Nanobody designs against a Sphingobacteriaceae plasmid stabilization protein

The target, a plasmid stabilization protein from Sphingobacteriaceae or possibly one domain of it: MDYGLYFLDEVKSDIREAKDLYKTQKPGLEKRFAQEIKKSILKLQNHPKSYEIRYKNIRSVFTEVFPYAIHFFIDDKLKQVVIIAILHQSRNQNINQDR

The starting binder, a 118-residue nanobody (VHH): QVQLQESGGGLVQPGGSLRLSCIASGRNSGAYDLGWFRQVPGKERTFVSGISISGRSTYYVNSVKGRFTISRDRAKNTVYLQMNSLKPEDTAVYYCAAENYLGEIDYWGQGTQVTVSS

In silico complex, binder last:
């Protein structure tokens, strides 16, 4: 893995909100969601430039099972992937403009 | 990959103060929320206080609110726990912990003993 990771504080809130939603639907579902997020972040960390730029310098990768997108940019000077948001697909359009 | 090194524990009288420090080092050590847990023999580790990656958000268990203050020096990658008005029930081994973006603890320090006794 050549790239480091950095997370905006808001990302932990994004994940907590999603986990609370899925835990309410069915206990255990929040753990499957977390596993998929972890898998997706490891995958994008290996080849972050293979993901399409959607807006300015922001790239997105969609999770396979859960309808969420991970939004990030690449800081080439620091060699870091900066995760800025993890949001339900229905919210992506509104929030991508505000972060 | 991340190493956490605690210091600052000791013996103090009730009403006294101690300041714990935890130096985080290693690759990606800046990608973690940092915090403190404590453990009394025979019981599980329990949350005491935490601070976000940026340092903007701080968290405390109710029993320490107003007495303990967590802070972070990002340049030194060090977290501090200022413990004032210490009580005998604060006696425990205090552990520094690094929490990932999923809310899981990936790394623990070695622990530092805090004893509050007459």
């Amino acid at each position: 893995m050549d790239y480091g990771l950095y997370f905006l504080d808001e990302v932990k809130s994004d994940i907590r909100e999603a986990k609370d939603l899925y835990k309410t639907q069915k206990p255990g579902l929040e753990k499957r969601f977390a596993q998929e997020i972890k898998k997706s972040i490891l995958k994008l960390q290996n080849h972050p430039k293979s993901y399409e730029i959607r807006y300015k310098n922001i790239r997105s990768v969609f999770t396979e099972v859960f309808p969420y997108a991970i939004h990030f940019f690449i800081d080439d000077k620091l060699k870091q992937v900066v995760i800025i948001a993890i949001l339900h697909q229905s919210r992506n359009q509104n929030i991508n403009q505000d972060r | 990959q991340v190493q956490l090194q605690e210091s600052g524990g000791g013996l103090v009288q009730p009403g006294g103060s101690l300041r714990l420090s935890c130096i985080a080092s290693g690759r990606n050590s800046g990608a973690y929320d940092l915090g403190w847990f404590r453990q009394v023999p025979g019981k599980e580790r329990t949350f005491v206080s935490g601070i976000s990656i940026s340092g903007r958000s701080t968290y405390y268990v109710n029993s320490v609110k107003g007495r303990f203050t967590i802070s972070r020096d990002r340049a030194k990658n060090t977290v501090y726990l200022q413990m004032n008005s210490l009580k005998p029930e604060d006696t425990a081994v205090y552990y520094c912990a690094a929490e990932n973006y999923l809310g899981e603890i990936d790394y623990w320090g070695q622990g530092t003993q805090v004893t509050v006794s007459s």

The site combines a target strand (G4 to F7) with a helical surface that includes D9, K12, I15, K19, A34, K38 and I41. The binder's CDR1 meets the strand through N28 and A31, while its CDR2 lies against the strand and gathers polar groups around target D9. In CDR3, Y101 and L102 cover a largely nonpolar patch, and binder D33 and E99 form salt bridges with target K12. Residues are numbered sequentially along each chain, not by an antibody scheme. All structures and binding outcomes here come from computation, not measurement.

1. The first design combines S29L and G30D in CDR1 with S52H in CDR2, and is favored by the calculation over the start. L29, like the serine, makes no lasting contact, but D30 hydrogen-bonds to target Q80 where glycine only grazed Y6. H52 keeps the serine's hydrogen bond to target D9, lies against L8 and D9, and reaches the F7 backbone. Binder A31 also gains a backbone-to-backbone hydrogen bond with target L5, and S57 bonds to D9, while S54 loses its backbone bond to D9 and R56 its salt bridge to E10. A fuller grip on the strand may explain the gain, though no edit is isolated. This design becomes the current lead.

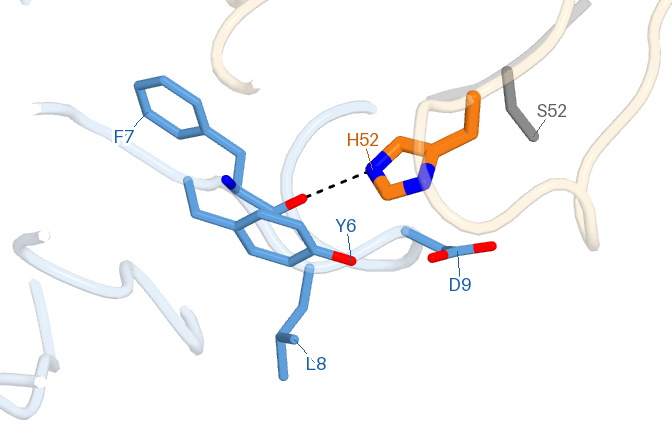
S52H beside target Y6, F7, L8 and D9, with the old side chain in gray, the new one in orange and target residues in blue. Here and below, any dashes link polar atoms that lie close in one sampled model; some don't hold up in repeat predictions, and the text doesn't count them.

2. I53P in CDR2, with E99D and Y101F in CDR3, is strongly disfavored. No reliable binding arrangement emerges, so only the old contacts offer clues. I53 rests on target Y6, E99 pairs with K12, and Y101 covers F7, I15 and I41. Proline could distort CDR2, and the shorter aspartate could fall short of K12.

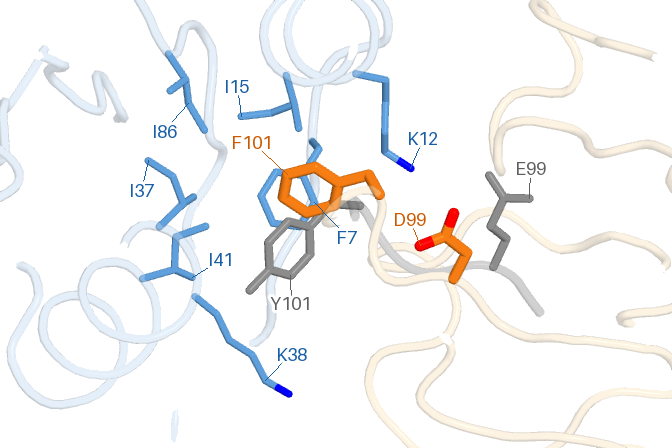
Y101F and E99D near target F7, K12, I15, I37, K38 and I41.

3. The calculation disfavors the single CDR3 edit L102T. Threonine keeps the backbone hydrogen bond to target K19 and the contacts with A34 and K38, but loses I15. Binder Y101 picks up target I37 and K38, and binder E104 forms a salt bridge with K38, yet these do not compensate. The longer, nonpolar leucine probably suits I15 better.

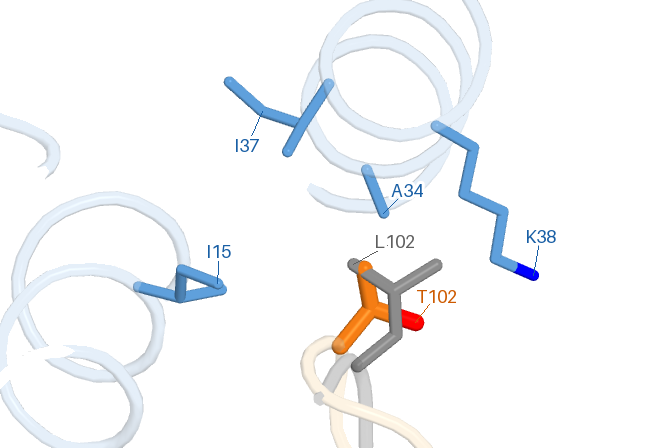
L102T among target I15, A34, I37 and K38.

4. S54R in CDR2 is heavily disfavored, and the complex cannot be modelled with confidence. The serine hydrogen-bonds to target D9. Arginine could in principle pair with that acid, but its long side chain may not fit where the loop runs close to the target.

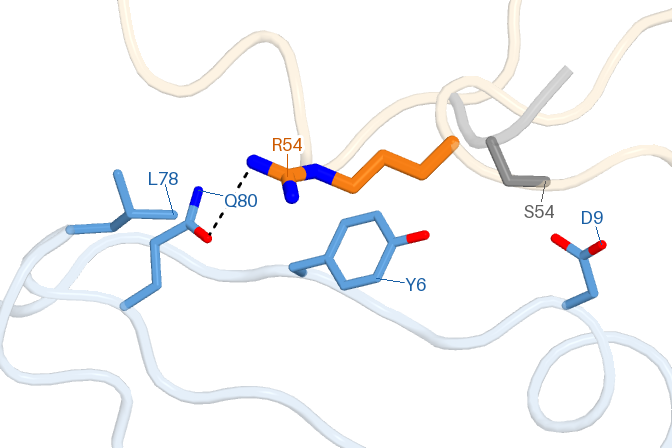
S54R with target Y6, D9, L78 and Q80.

5. With N28I in CDR1, the design is disfavored by a wide margin and has no dependable placement. The asparagine hydrogen-bonds to the backbone of target L5. An isoleucine side chain cannot do so, which suggests that this polar link helps hold CDR1 against the strand.

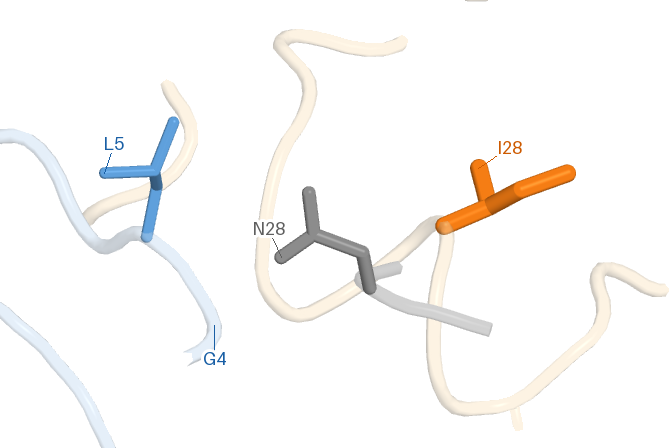
N28I near target G4 and L5, with the variant laid onto the earlier design's pose.

6. I53V in CDR2 is favored by the calculation. Valine rests on target Y6 just as isoleucine does, and neighboring binder H52 now touches that ring too. Removing one carbon while keeping a branched, nonpolar side chain may let the loop settle more closely. V53 is carried forward in the current lead.

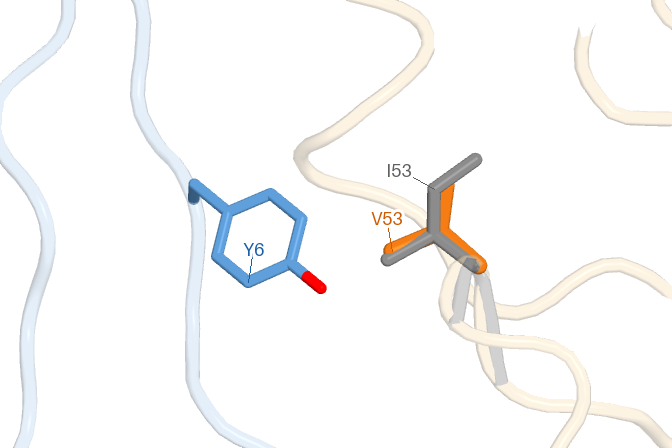
I53V beside target Y6.

7. D30S and A31S in CDR1, together with the reversion H52S, are strongly disfavored. S30 still bonds to target Q80 and adds the L5 backbone, but gives up Y6. S31 touches target F7 in place of the alanine's contact and backbone pairing with L5. S52 only brushes D9, losing the histidine's contact with Y6 and its hydrogen bonds to F7 and D9. A looser hold on the strand is the likely cost.

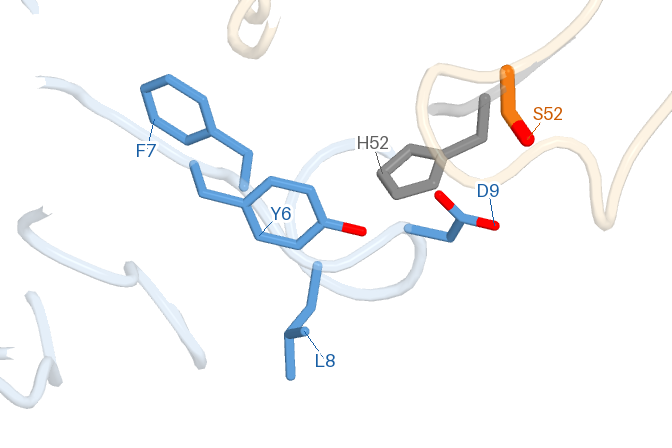
H52S with target Y6, F7, L8 and D9.

8. The calculation strongly disfavors D30F, S57Y and Y101W, which put a large aromatic group into each CDR. It finds no trustworthy complex. D30F removes the side chain that bonds to target Q80, and S57Y replaces a small hydrogen-bonding partner of D9. Tryptophan may also crowd the patch formed by target F7, I15 and I41. Any of these could be responsible.

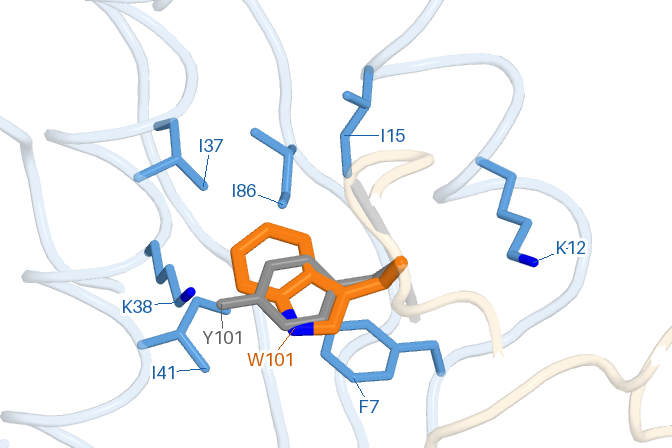
Y101W near target F7, K12, I15, I37, K38 and I41.

9. S57H, alone in CDR2, is disfavored. Serine hydrogen-bonds to target D9 through both backbone and side chain, whereas histidine simply leans against it. Binder S54 also loses its bond to D9, and Y101 comes away from target I15. In this setting, the ring's contact apparently does not repay those losses.

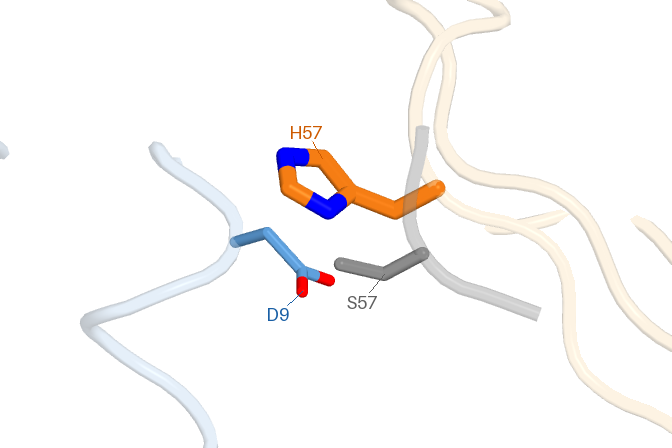
S57H beside target D9.

10. Combining R27P in CDR1 with E99H and Y101F gives a design that the calculation disfavors. Position 27 has no stable contact in either form. H99 loses the salt bridge to target K12, and F101 keeps F7 and I41 but trades I15 for I37 and K38. Around target D9, binder H52 switches its hydrogen bond to the backbone, Y59 gains a bond, S54 loses one, and the like-charged D33 comes close. The lost K12 pairing and I15 contact are plausible causes.

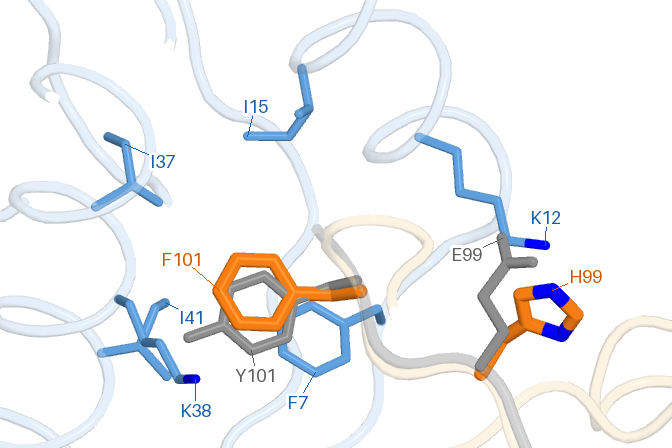
Y101F and E99H with target F7, K12, I15, I37, K38 and I41.

11. D33G, R56Y and Y101G, one in each CDR, are sharply disfavored, leaving the binder's position unresolved. The edits remove the salt bridges from binder D33 to target K12 and from binder R56 to target D9, along with the ring that covers F7, I15 and I41. Glycine supplies neither charge nor nonpolar bulk and may also loosen the loops.

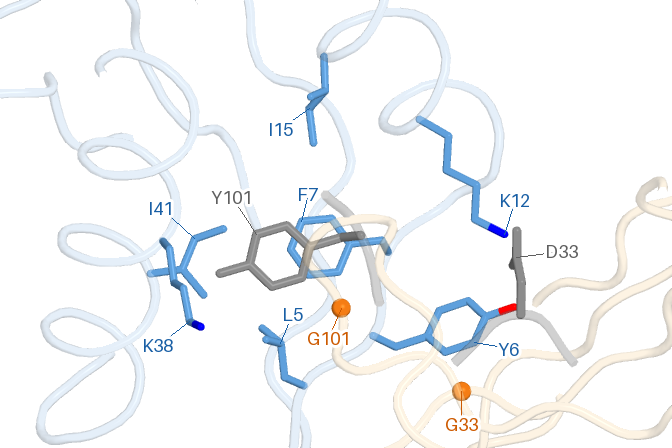
Y101G and D33G near target L5, Y6, F7, K12, I15, K38 and I41.

12. The calculation also weighs N28K and A31S in CDR1 with S54F in CDR2, and strongly disfavors them. No credible docking results. In the current lead, N28 and A31 engage target G4 and L5, and S54 bonds to D9. Lysine may overshoot the asparagine's backbone partner, and a phenyl ring cannot replace the serine's hydroxyl.

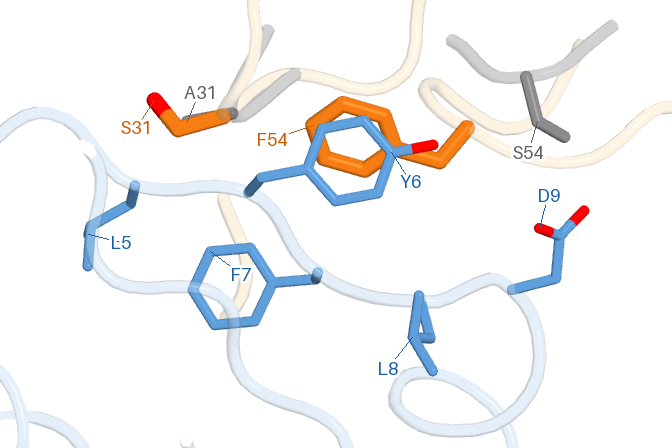
S54F and A31S near target L5 through D9, with the variant laid onto the earlier design's pose.

13. Three CDR2 edits, R56S, S57H and Y59K, are together favored by the calculation. S56 gives up the salt bridge to target D9, H57 again leans on D9 without the serine's hydrogen bonds, and K59 sits near the like-charged target R16. Binder H52 and S54 lose their bonds to D9, D33 approaches that acid, and L102 leaves target K38. Binder A31 gains contact with target F7 and, unlike in design 9, Y101 keeps I15. These mostly unpromising changes do not explain the result, but the contrast with design 9 suggests that the effect of S57H depends on its neighbors. All three edits enter the current lead.

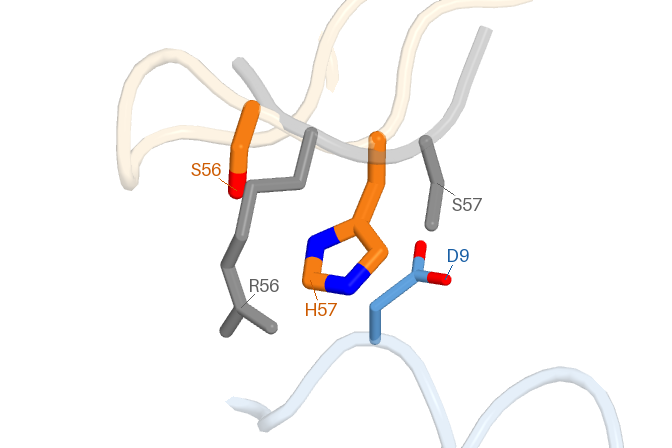
S57H and R56S beside target D9.

14. R27H in CDR1, with N100R and Y101D in CDR3, is strongly disfavored and yields no convincing complex. R27 and N100 only skim target M1 and K12, respectively, but arginine at 100 could repel that lysine. Y101D puts a short, charged group where a ring covers target F7, I15 and I41, probably a poor match for that nonpolar surface.

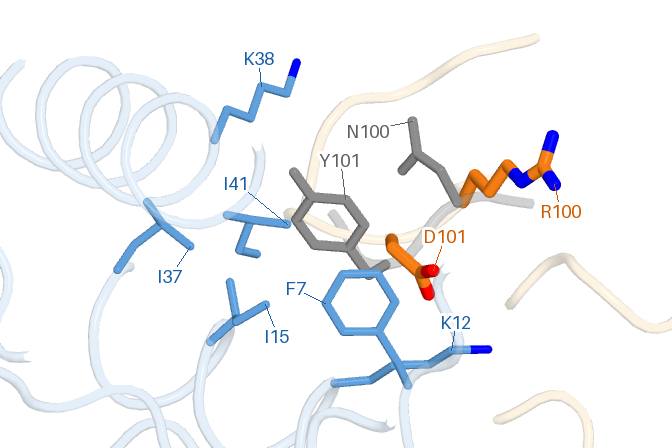
Y101D and N100R near target F7, K12, I15, I37, K38 and I41.

15. Enlarging three CDR1 residues through N28F, A31M and D33W is heavily disfavored. The model cannot place the binder reliably. The edits remove the side chains that bond to the target L5 backbone and pair with K12, and add bulk where alanine fits against L5 and F7. Relieving the like-charge approach to target D9 evidently does not offset these changes.

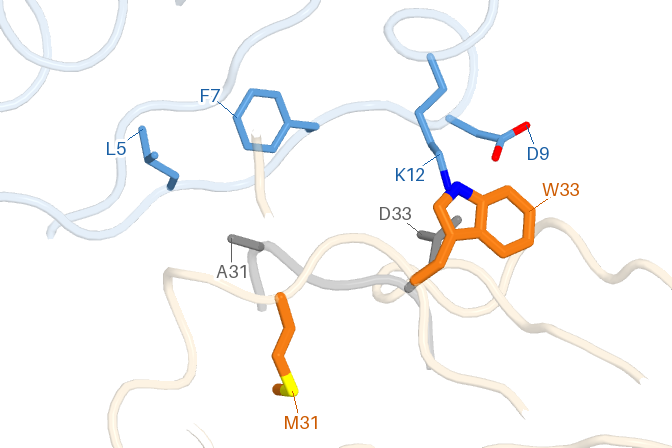
A31M and D33W near target L5, F7, D9 and K12, with the variant laid onto the earlier design's pose.

16. For A31T, H52S and Y101F, one in each CDR, the calculation is strongly unfavorable. The binder shifts on the target. T31 still touches target L5 but loses the backbone pairing and F7, while S52 drops Y6 and F7 and scarcely reaches D9. Binder N28 and D30 lose their bonds to target L5 and Q80. F101 keeps the tyrosine's partners and L102 regains target K19 and K38, so the trouble appears to lie along the strand.

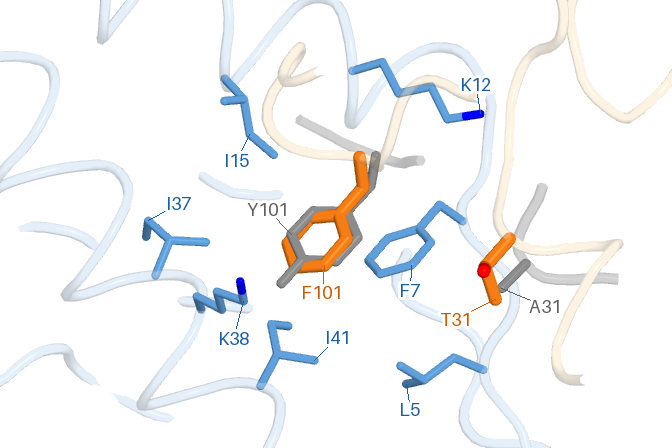
Y101F and A31T with target L5, F7, K12, I15, I37, K38 and I41.

17. N100H in CDR3 is strongly disfavored by the calculation. Locally, only a marginal contact with target K12 disappears. Farther away, binder N28 and A31 lose their hydrogen bonds to target L5, and D30 its bond to Q80. New contacts from binder D30, S54 and L102 to target L5, Y6 and K19, respectively, do not make up the difference. N100 may support the arrangement of the loops, though the contacts do not show how.

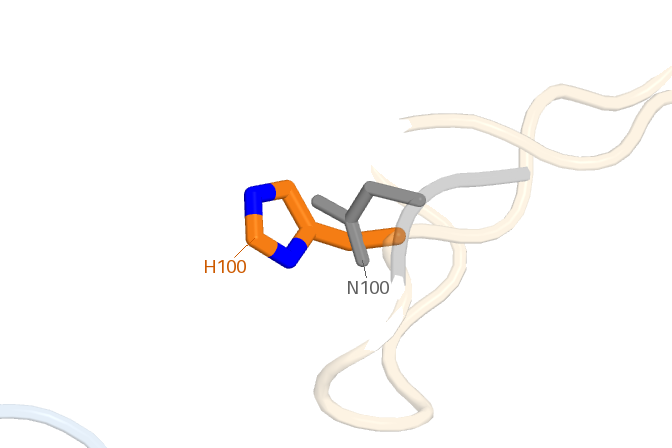
N100H, with no target residue close enough to be drawn.

The best design overall is design 13, which carries S29L, G30D, S52H, I53V, R56S, S57H and Y59K. It is strongly favored over the start, and its interface is predicted with confidence.

Its sequence is: QVQLQESGGGLVQPGGSLRLSCIASGRNLDAYDLGWFRQVPGKERTFVSGIHVSGSHTKYVNSVKGRFTISRDRAKNTVYLQMNSLKPEDTAVYYCAAENYLGEIDYWGQGTQVTVSS

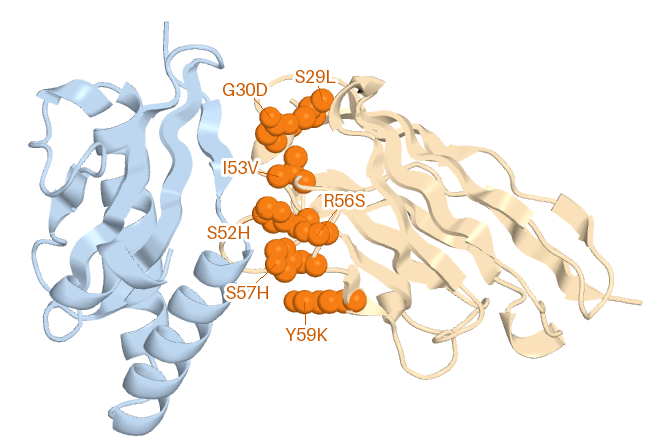
The final complex, with the target in pale blue, the binder in pale orange and side chains that differ from the start as orange spheres.

Against this target, the predictions favor a close hold on the strand from L5 to F7. The binder achieves this with a backbone-bonding asparagine at 28, a small alanine at 31, and a histidine at 52 that touches Y6 and bonds to the F7 backbone. Aspartate at 30 adds a link to target Q80, while a compact valine at 53 and framework R74 rest on Y6. The preferences at 30, 31 and 52 are inferred from combined edits.

On the helical side, the predictions favor an aromatic ring at binder 101, with tyrosine the best supported, and a leucine at 102 that reaches target I15. The acids at binder 33 and 99 retain their pairing with target K12. Hydrogen bonds and a salt bridge to target D9 appear dispensable, at least when S56, H57 and K59 come together. The predictions argue against a nonpolar residue at 28, bulk at 54, threonine at 102 and histidine at 100, where even a residue that hardly meets the target can disturb the modelled interface.